# Reading a Nanobody Interface on a Response Regulator

The target is a response regulator from Cytophagales, possibly one domain of the full protein.

Target sequence: MDKKSVLVVDDERDICMILSAMLEKKGFDVSVAYSHETAEKIIDEIKNKSIAFIDINLPDGDGYSLATRLKKKSNDAIVYLISARETPEDSDLKQSMADGFISKPFSKKEIFEAINNEEL

Starting nanobody: QVQLQESGGGLVQPGGSLRLSCAASGRILSTSLLSWFRQAPGKEREFVATAIADSPETFYADSVQGRFTVSRDNAKNTVYLQMNSLKPEDTAVYYCAIFSRSSRGGEISYWGQGTQVTVSS

In silico complex, binder last:
């Protein structure tokens, strides 16, 4: 029995663990990458529609490029950028092709709204 | 600025219970995540439980689901972890952490010093 897949990309392991627990409670199958390089490999193997939460700031690259990569791989993918910093500039968000942005620390409301807006 | 102090750890027999407390010395924002983590000797820190400051919903690691309960007392500015049916595998230093959004933007995390829980026959 296949669950909907979610990709979480963030170099902060503690945050990944918390977000994973939230998403798993909602019935998602969660994959985690702690780096840009690992995330690229996971993205390149994606075959089906997926949801991703991607931290903009990664030690070996930026999340904007990962969002673009995922969208080019799967146009139906739903990508939210995550940042502990101020909201990204509109031009950066638009160029990345991301569907939206969530500030850290994320609340139940923000995560569930992102999921619900894209739920089929 | 928030400072955290854990208490309530100790030595307990398998099947026993402990209640950990985490007292905060500052304002906890309504969007904050109030979390417990643990680290056993020689292992990486792992997630245990989290609550949201202004929500009744709670989340748990699979290994503690149904045995541990995270809660809070707003009047005392304190977060609790009730641990029931303890197992030797629960032996670890338990850390309280709060993840908040700073007034300057960005995320701030606050961590306590940790409290030792030992489950031994």
């Amino acid at each position: 029995m296949d669950k909907k897949s979610v990709l979480v990309v963030d170099d902060e392991r503690d945050i990944c663990m918390i977000l994973s627990a939230m998403l798993e409670k909602k019935g998602f199958d969660v994959s985690v990458a702690y780096s840009h390089e690992t995330a690229e490999k996971i993205i390149d193997e994606i075959k089906n529609k997926s949801i991703a939460f991607i931290d903009i700031n990664l030690p070996d690259g930026d999340g904007y490029s990962l969002a673009t990569r995922l969208k080019k791989k799967s146009n139906d993918a739903i990508v939210y950028l995550i940042s502990a910093r101020e909201t990204p500039e509109d031009s950066d968000l638009k160029q990345s092709m991301a569907d939206g942005f969530i500030s850290k620390p994320f609340s139940k409301k923000e995560i569930f709204e992102a999921i619900n807006n894209e739920e089929l | 600025q928030v400072q955290l102090q854990e208490s309530g750890g100790g030595l307990v027999q398998p099947g026993g219970s402990l209640r950990l407390s985490c007292a905060a010395s500052g304002r906890i924002l309504s969007t904050s995540l109030l979390s417990w983590f643990r680290q056993a000797p020689g292992k990486e820190r792992e997630f245990v439980a989290t609550a949201i400051a202004d929500s009744p919903e709670t989340f748990y690691a699979d290994s503690v689901q149904g045995r541990f309960t995270v809660s809070r007392d707003n009047a005392k500015n304190t977060v609790y972890l009730q641990m029931n049916s303890l197992k030797p595998e629960d032996t670890a230093v338990y850390y309280c952490a709060i993840f908040s959004r700073s007034s300057r933007g960005g995320e701030i995390s606050y961590w306590g010093q940790g409290t030792q829980v030992t489950v031994s026959s």

All structures here are computed, and what each sequence change does is inferred from how a structure prediction model rates the interface, not from any measurement.

## CDR3 and the base of CDR1

Would you expect R104S, in the binder's CDR3, to destabilise the starting design's complex with the target? No, stability is predicted to stay about the same. Numbers simply count along each chain, so this is the 104th residue of the nanobody. R104 makes no steady contact with the target, and neither does S104. Exchanging a long, charged side chain for a small polar one probably matters little where nothing is being touched. The starting design remains the current lead.

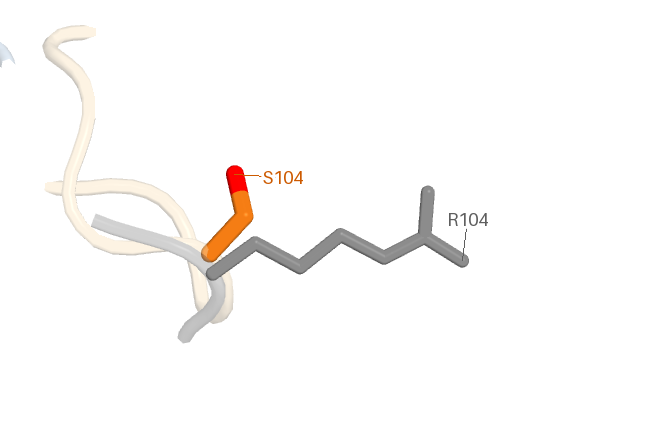
The mutation R104S, with the old side chain in gray and the new one in orange; no target residue, which would be blue, is close enough to be drawn. In every panel, a dashed line is a polar contact in that particular model; the discussion ignores those that don't recur across predictions.

Now take two mutations at once, S35I in CDR1 and R101L in CDR3: keep or toss, binding-wise? Toss; binding is predicted to worsen by a wide margin. In the current lead, S35 only grazes the target's I18, while R101 uses its side chain to hydrogen-bond to the backbone of K104 and also packs against P105. The variant yields no trustworthy placement on the target, so its new contacts can't be read. Leucine cannot make R101's hydrogen bond, which may contribute, but this pair alone can't tell us which mutation does the harm. The current lead stands.

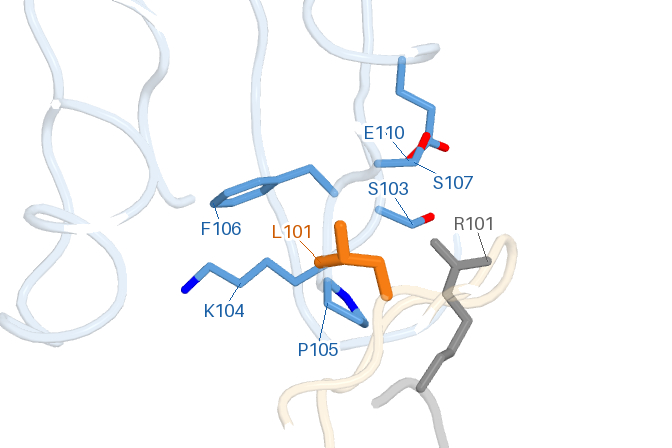
R101L from the variant with S35I, laid onto the earlier design's pose, near the target's S103, K104, P105, F106, S107 and E110.

## CDR2 and CDR3 beside the target's lysines

What consequence does F59E, in CDR2, have for the binding of the nanobody to the target? Binding is predicted to become clearly stronger. F59 packs against A21, M22 and K25 of the target. E59 keeps all three contacts and adds salt bridges with K25 and K108. A negative charge between two lysines likely suits this spot better than an aromatic ring does. The neighbours adjust too: I52 trades its packing on K108 for S107, E57 swaps its salt bridge with K108 for side-chain hydrogen bonds to the backbone of K108 and K109, and T58 loses its backbone hydrogen bond to K25. This variant becomes the current lead, so E59 is carried forward.

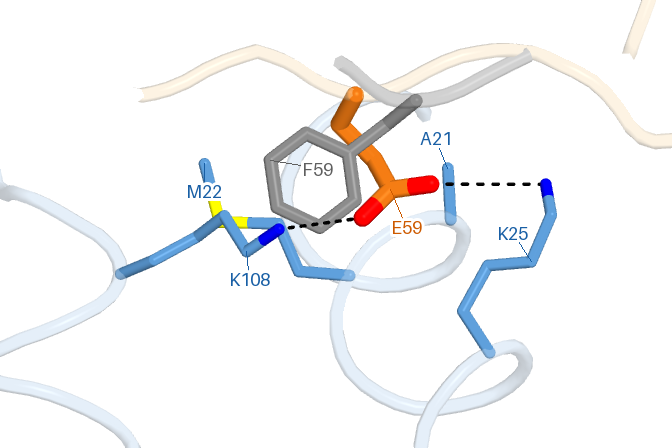
The mutation F59E beside the target's A21, M22, K25 and K108.

Would you expect E107R, in CDR3, to destabilise this new lead's complex? Yes, the complex is predicted to be heavily destabilised. E107 packs on the target's I15 and forms a salt bridge with K104. Arginine reverses the charge, so it probably repels K104 where glutamate attracted it. The model finds no dependable pose for the variant, so any contacts R107 might make remain unknown. The current lead keeps E107.

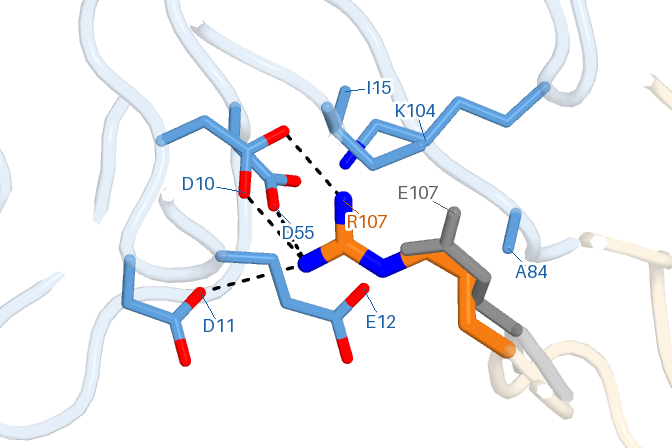
The mutation E107R near the target's D10, D11, E12, I15, D55, A84 and K104.

R101L returns, this time by itself: keep or toss? Toss; binding is again predicted to worsen greatly. In the current lead, R101 lies lightly against A84, R85, S103, K104 and P105 of the target. Leucine gives up arginine's charge and hydrogen-bonding ability, yet such light contacts don't fully explain so large a loss, and the variant's own pose is too uncertain to help. We do learn that R101L is harmful without S35I beside it. What S35I adds to the earlier pair is still open. The lead is unchanged.

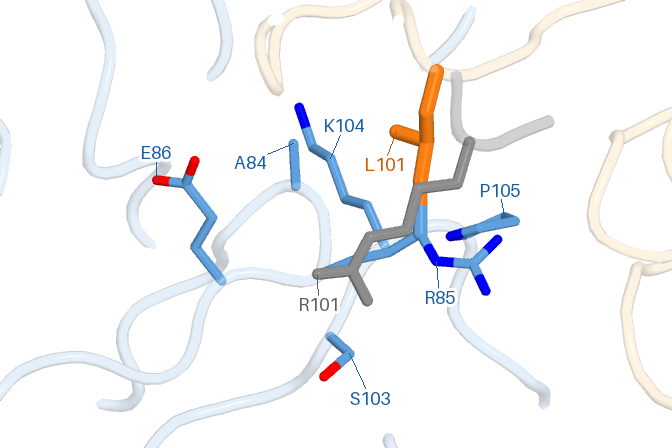
The mutation R101L near the target's A84, R85, E86, S103, K104 and P105.

What consequence does E59D have for binding, given that it keeps the negative charge in CDR2? Binding is predicted to become much weaker. E59 packs on A21, M22 and K25 and bridges both K25 and K108. D59 holds on to M22 and the salt bridge with K108, but loses its contacts with A21 and K25. Aspartate is one carbon shorter, so it probably can't reach both lysines. Elsewhere, R101 gains a hydrogen bond to S103, and the binder's D62 no longer sits near the like-charged E24, but neither change rescues the variant. E59 stays in the lead.

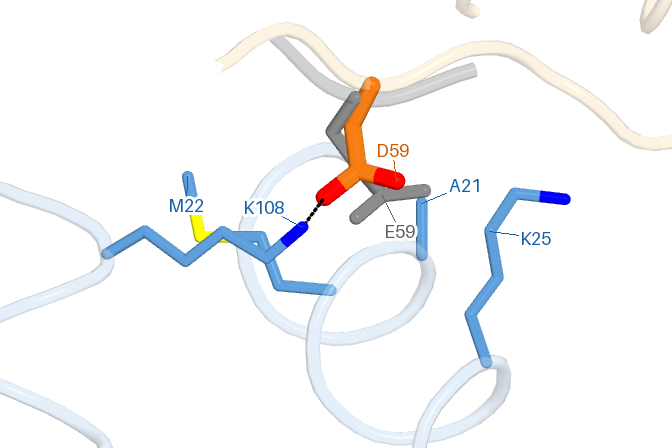
The mutation E59D beside the target's A21, M22, K25 and K108.

Would you expect S32N in CDR1 and T58R in CDR2, made together, to destabilise the complex? Yes, severe destabilisation is predicted. S32 merely brushes P105 of the target, and T58 hydrogen-bonds to K108 through its own backbone. No reliable pose emerges for the variant, so we can't see what either new side chain does. An added positive charge at position 58, close to K108, may well be unwelcome, but the two mutations are never separated and the blame can't be assigned. The current lead is kept.

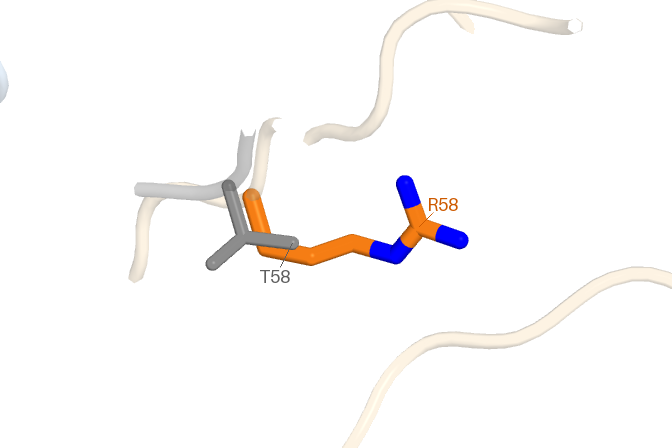
The mutation T58R from the variant with S32N; no target residue is close enough to be drawn.

T58V in CDR2 comes paired with R101L in CDR3: keep or toss? Toss; a large loss of binding is predicted. T58's hydrogen bond to K108 comes from the backbone, so valine doesn't remove the group that makes it. R101, meanwhile, gives up its light contacts around A84 and P105. Since R101L alone is already predicted to do great harm, it may account for this result, but the variant lacks a confident pose and T58V's own effect stays hidden. Nothing is carried forward.

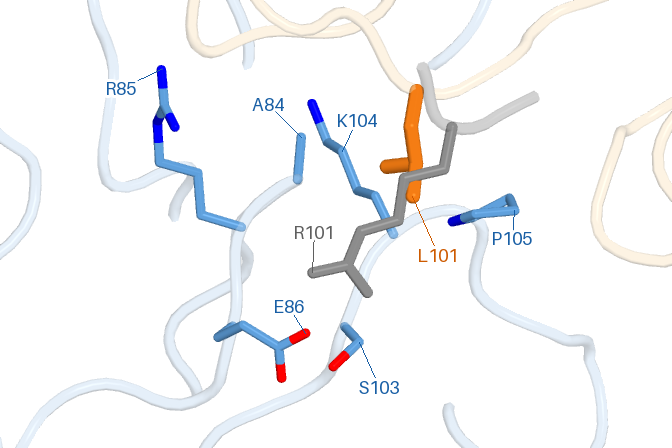
The mutation R101L from the variant with T58V, near the target's A84, R85, E86, S103, K104 and P105.

## CDR1, F99 and the edge of CDR2

What consequence does T31V, in CDR1, have for the binding of the nanobody to the target? Binding is predicted to become plainly weaker. T31 lightly touches the target's P105, and V31 does the same. The only other listed difference is that D62 of the binder no longer sits close to E24, a like charge, which should hardly hurt. Valine does lack threonine's hydroxyl, but the contacts don't show why that would matter. T31 stays in the current lead.

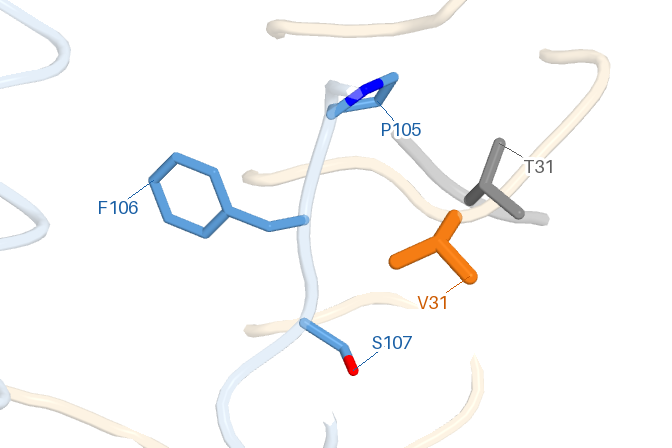
The mutation T31V near the target's P105, F106 and S107.

Would you expect F99M, in CDR3, to destabilise the complex? Yes, strong destabilisation is predicted. F99 packs against D14, I15 and I18 of the target. M99 still meets D14 and I18 but loses I15, while E59 picks up some packing on K108. Methionine is hydrophobic too, but it has no aromatic ring, and it probably fills this greasy patch less well. The lead retains F99.

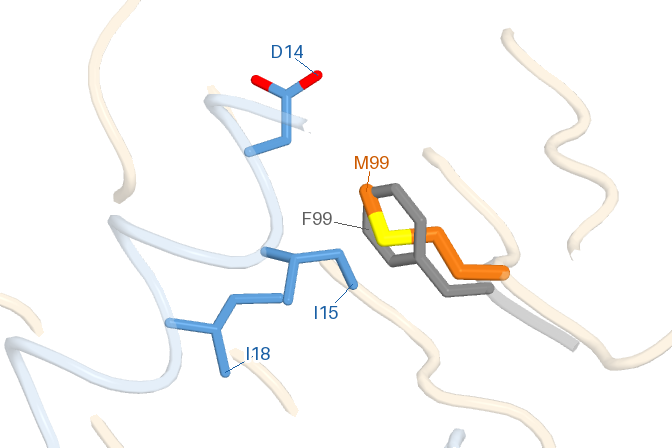
The mutation F99M beside the target's D14, I15 and I18.

E57D shortens an acid in CDR2, just as E59D did: keep or toss? Either; binding is predicted to be about the same. E57 packs on K108 and hydrogen-bonds through its side chain to the backbone of K108 and K109. D57 keeps only the bond to the backbone of K108, and the D62–E24 proximity disappears. The surviving bond may be enough here, so the shorter acid is apparently tolerated at 57 though not at 59. With no gain to bank, E57 stays in the lead.

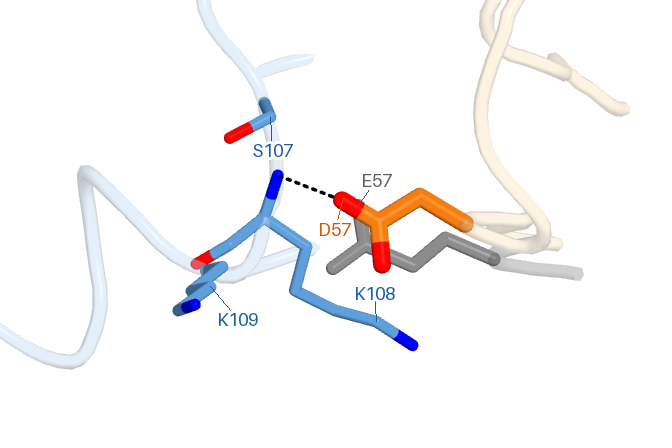
The mutation E57D beside the target's S107, K108 and K109.

What consequence do F99L and E107D, both in CDR3, have for binding when they are combined? Binding is predicted to become far weaker. In the current lead, F99 packs on D14, I15 and I18, while E107 packs on I15 and bridges K104. The variant's pose is unreliable, so its replacement contacts are unknown. Leucine, like methionine, lacks the aromatic ring, which may again be costly, but E107D changes at the same time and its share can't be separated. Both original residues remain.

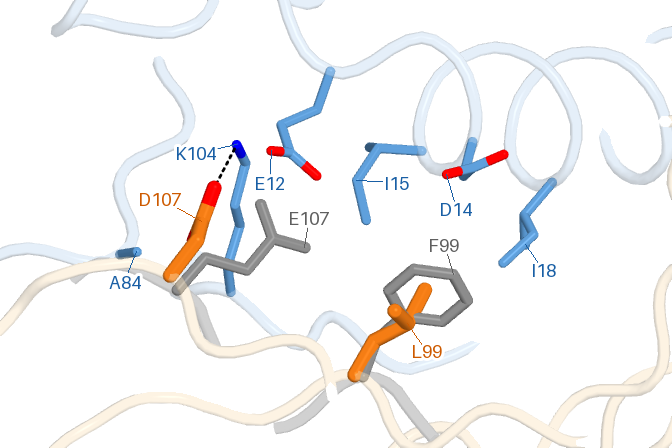
The mutations F99L and E107D near the target's E12, D14, I15, I18, A84 and K104.

Would you expect S35L, in CDR1, to destabilise the complex? Yes, severe destabilisation is predicted. S35 just grazes I18 of the target, so little direct contact is at stake. Leucine is much bulkier than serine, though, and probably doesn't fit where the small residue sits. With no dependable pose, that remains a guess. S35 is kept in the current lead.

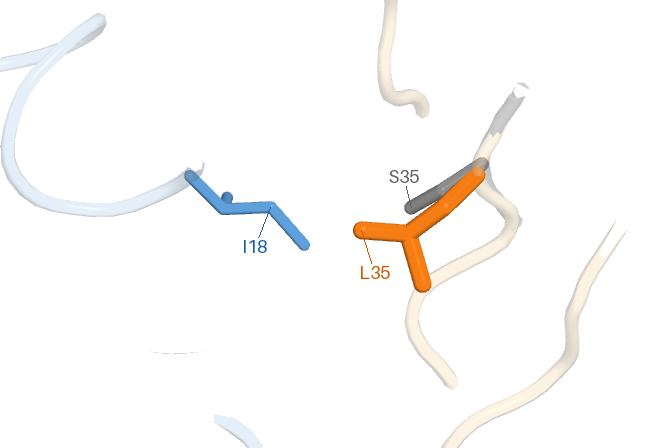
The mutation S35L, laid onto the earlier design's pose, near the target's I18.

## CDR3 and CDR2 beside the 104–107 loop

R104S returns, now alongside E107L, both in CDR3: keep or toss? Keep; binding is predicted to improve clearly. Neither R104 nor S104 makes steady contact with the target. At 107, leucine gives up the salt bridge with K104 but packs across E12, I15, A84, K104 and P105, where glutamate packed only on I15. That broader hydrophobic contact probably outweighs the lost charge pair. R104S alone looked neutral in the starting design, which points towards E107L, although E107L is not tested by itself. The variant becomes the current lead, carrying S104 and L107 along with E59.

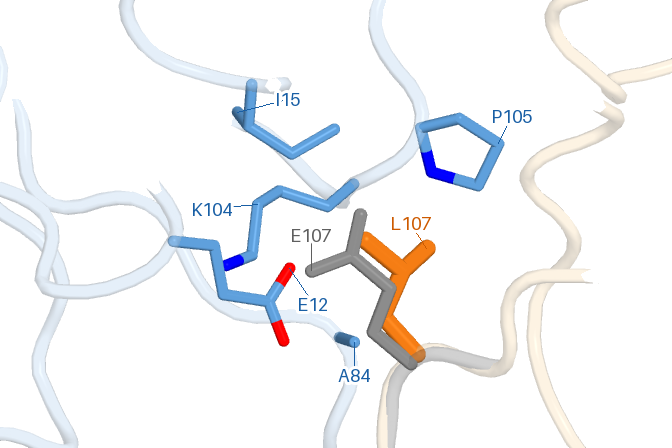
The mutation E107L beside the target's E12, I15, A84, K104 and P105.

What consequence does I52R, in CDR2, have for the binding of the nanobody to the target? Binding is predicted to become clearly stronger once more. I52 packs on the target's S107. R52 keeps that contact and adds side-chain hydrogen bonds to the backbone of P105 and F106, while E57 also comes to pack on S107. Arginine can satisfy exposed polar backbone that isoleucine cannot, which likely explains the gain. R52 joins the current lead.

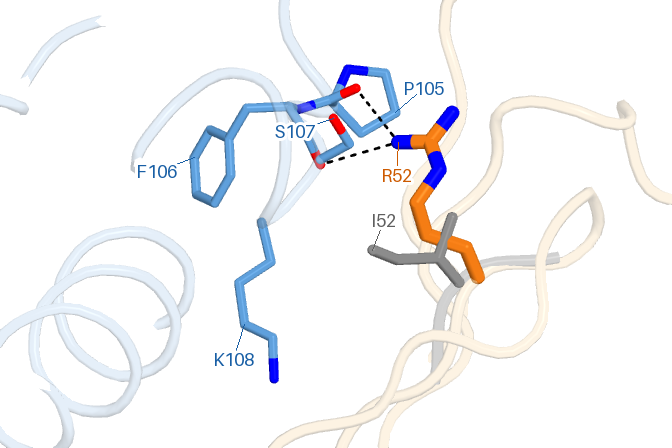
The mutation I52R beside the target's P105, F106, S107 and K108.

Would you expect R101H, in CDR3, to destabilise the complex? Yes, strong destabilisation is predicted. R101 hydrogen-bonds to the backbone of A84 and packs on K104 and P105. H101 instead hydrogen-bonds to the backbone of K104 and packs on A84 and P105, while the binder's E44 gains a salt bridge with R13. On paper the two sets of contacts look similar, so they don't explain the size of the loss. R101 stays.

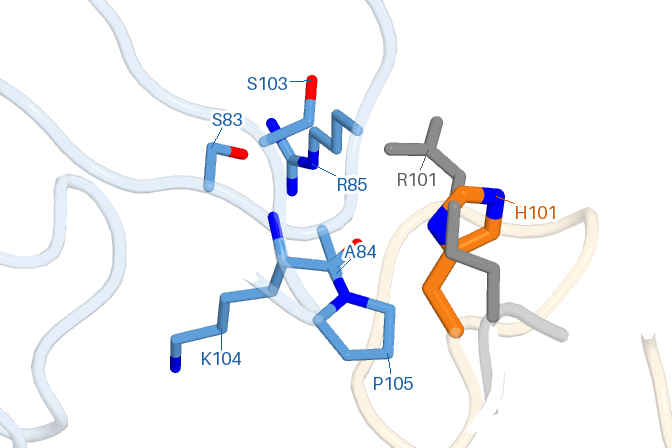
The mutation R101H near the target's S83, A84, R85, S103, K104 and P105.

## The assembled interface

The best design overall is therefore the lead that carries I52R, F59E, R104S and E107L. It is predicted to bind far better than the starting nanobody, with a confidently modelled interface.

Final sequence: QVQLQESGGGLVQPGGSLRLSCAASGRILSTSLLSWFRQAPGKEREFVATARADSPETEYADSVQGRFTVSRDNAKNTVYLQMNSLKPEDTAVYYCAIFSRSSSGGLISYWGQGTQVTVSS

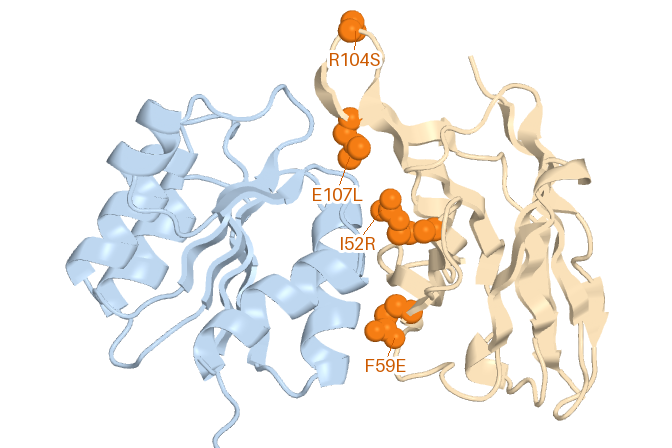
The whole final complex, with the target in pale blue, the binder in pale orange and the side chains that differ from the start as orange spheres.

## What this target wants from a binder

The predictions favor a hydrophobic centre with charged and polar contacts around it. In the final model, the binder's L33, F37, F47 and F99 gather around the target's I18, with R45 bridging D14 nearby. Of these only F99 is varied, and the results favor keeping its aromatic ring: methionine alone fares badly, as does leucine in a pair.

Beside K25 and K108, position 59 favors an acid with glutamate's reach, since both phenylalanine and aspartate do worse. Position 57 also uses glutamate, but seems to accept aspartate. Along the 105–107 stretch, position 52 favors arginine, which can bond to the backbone.

At 107, a broad hydrophobic side chain looks best, with the caution that leucine arrives together with R104S. Arginine is best avoided there, facing K104. At 101, arginine itself is worth protecting: leucine and histidine are both predicted to cost a great deal, for reasons the contacts leave unclear.

Finally, light contact doesn't mean freedom to change. Leucine at 35 and valine at 31 are both disfavored, whereas 104, which touches nothing steadily, appears free to vary.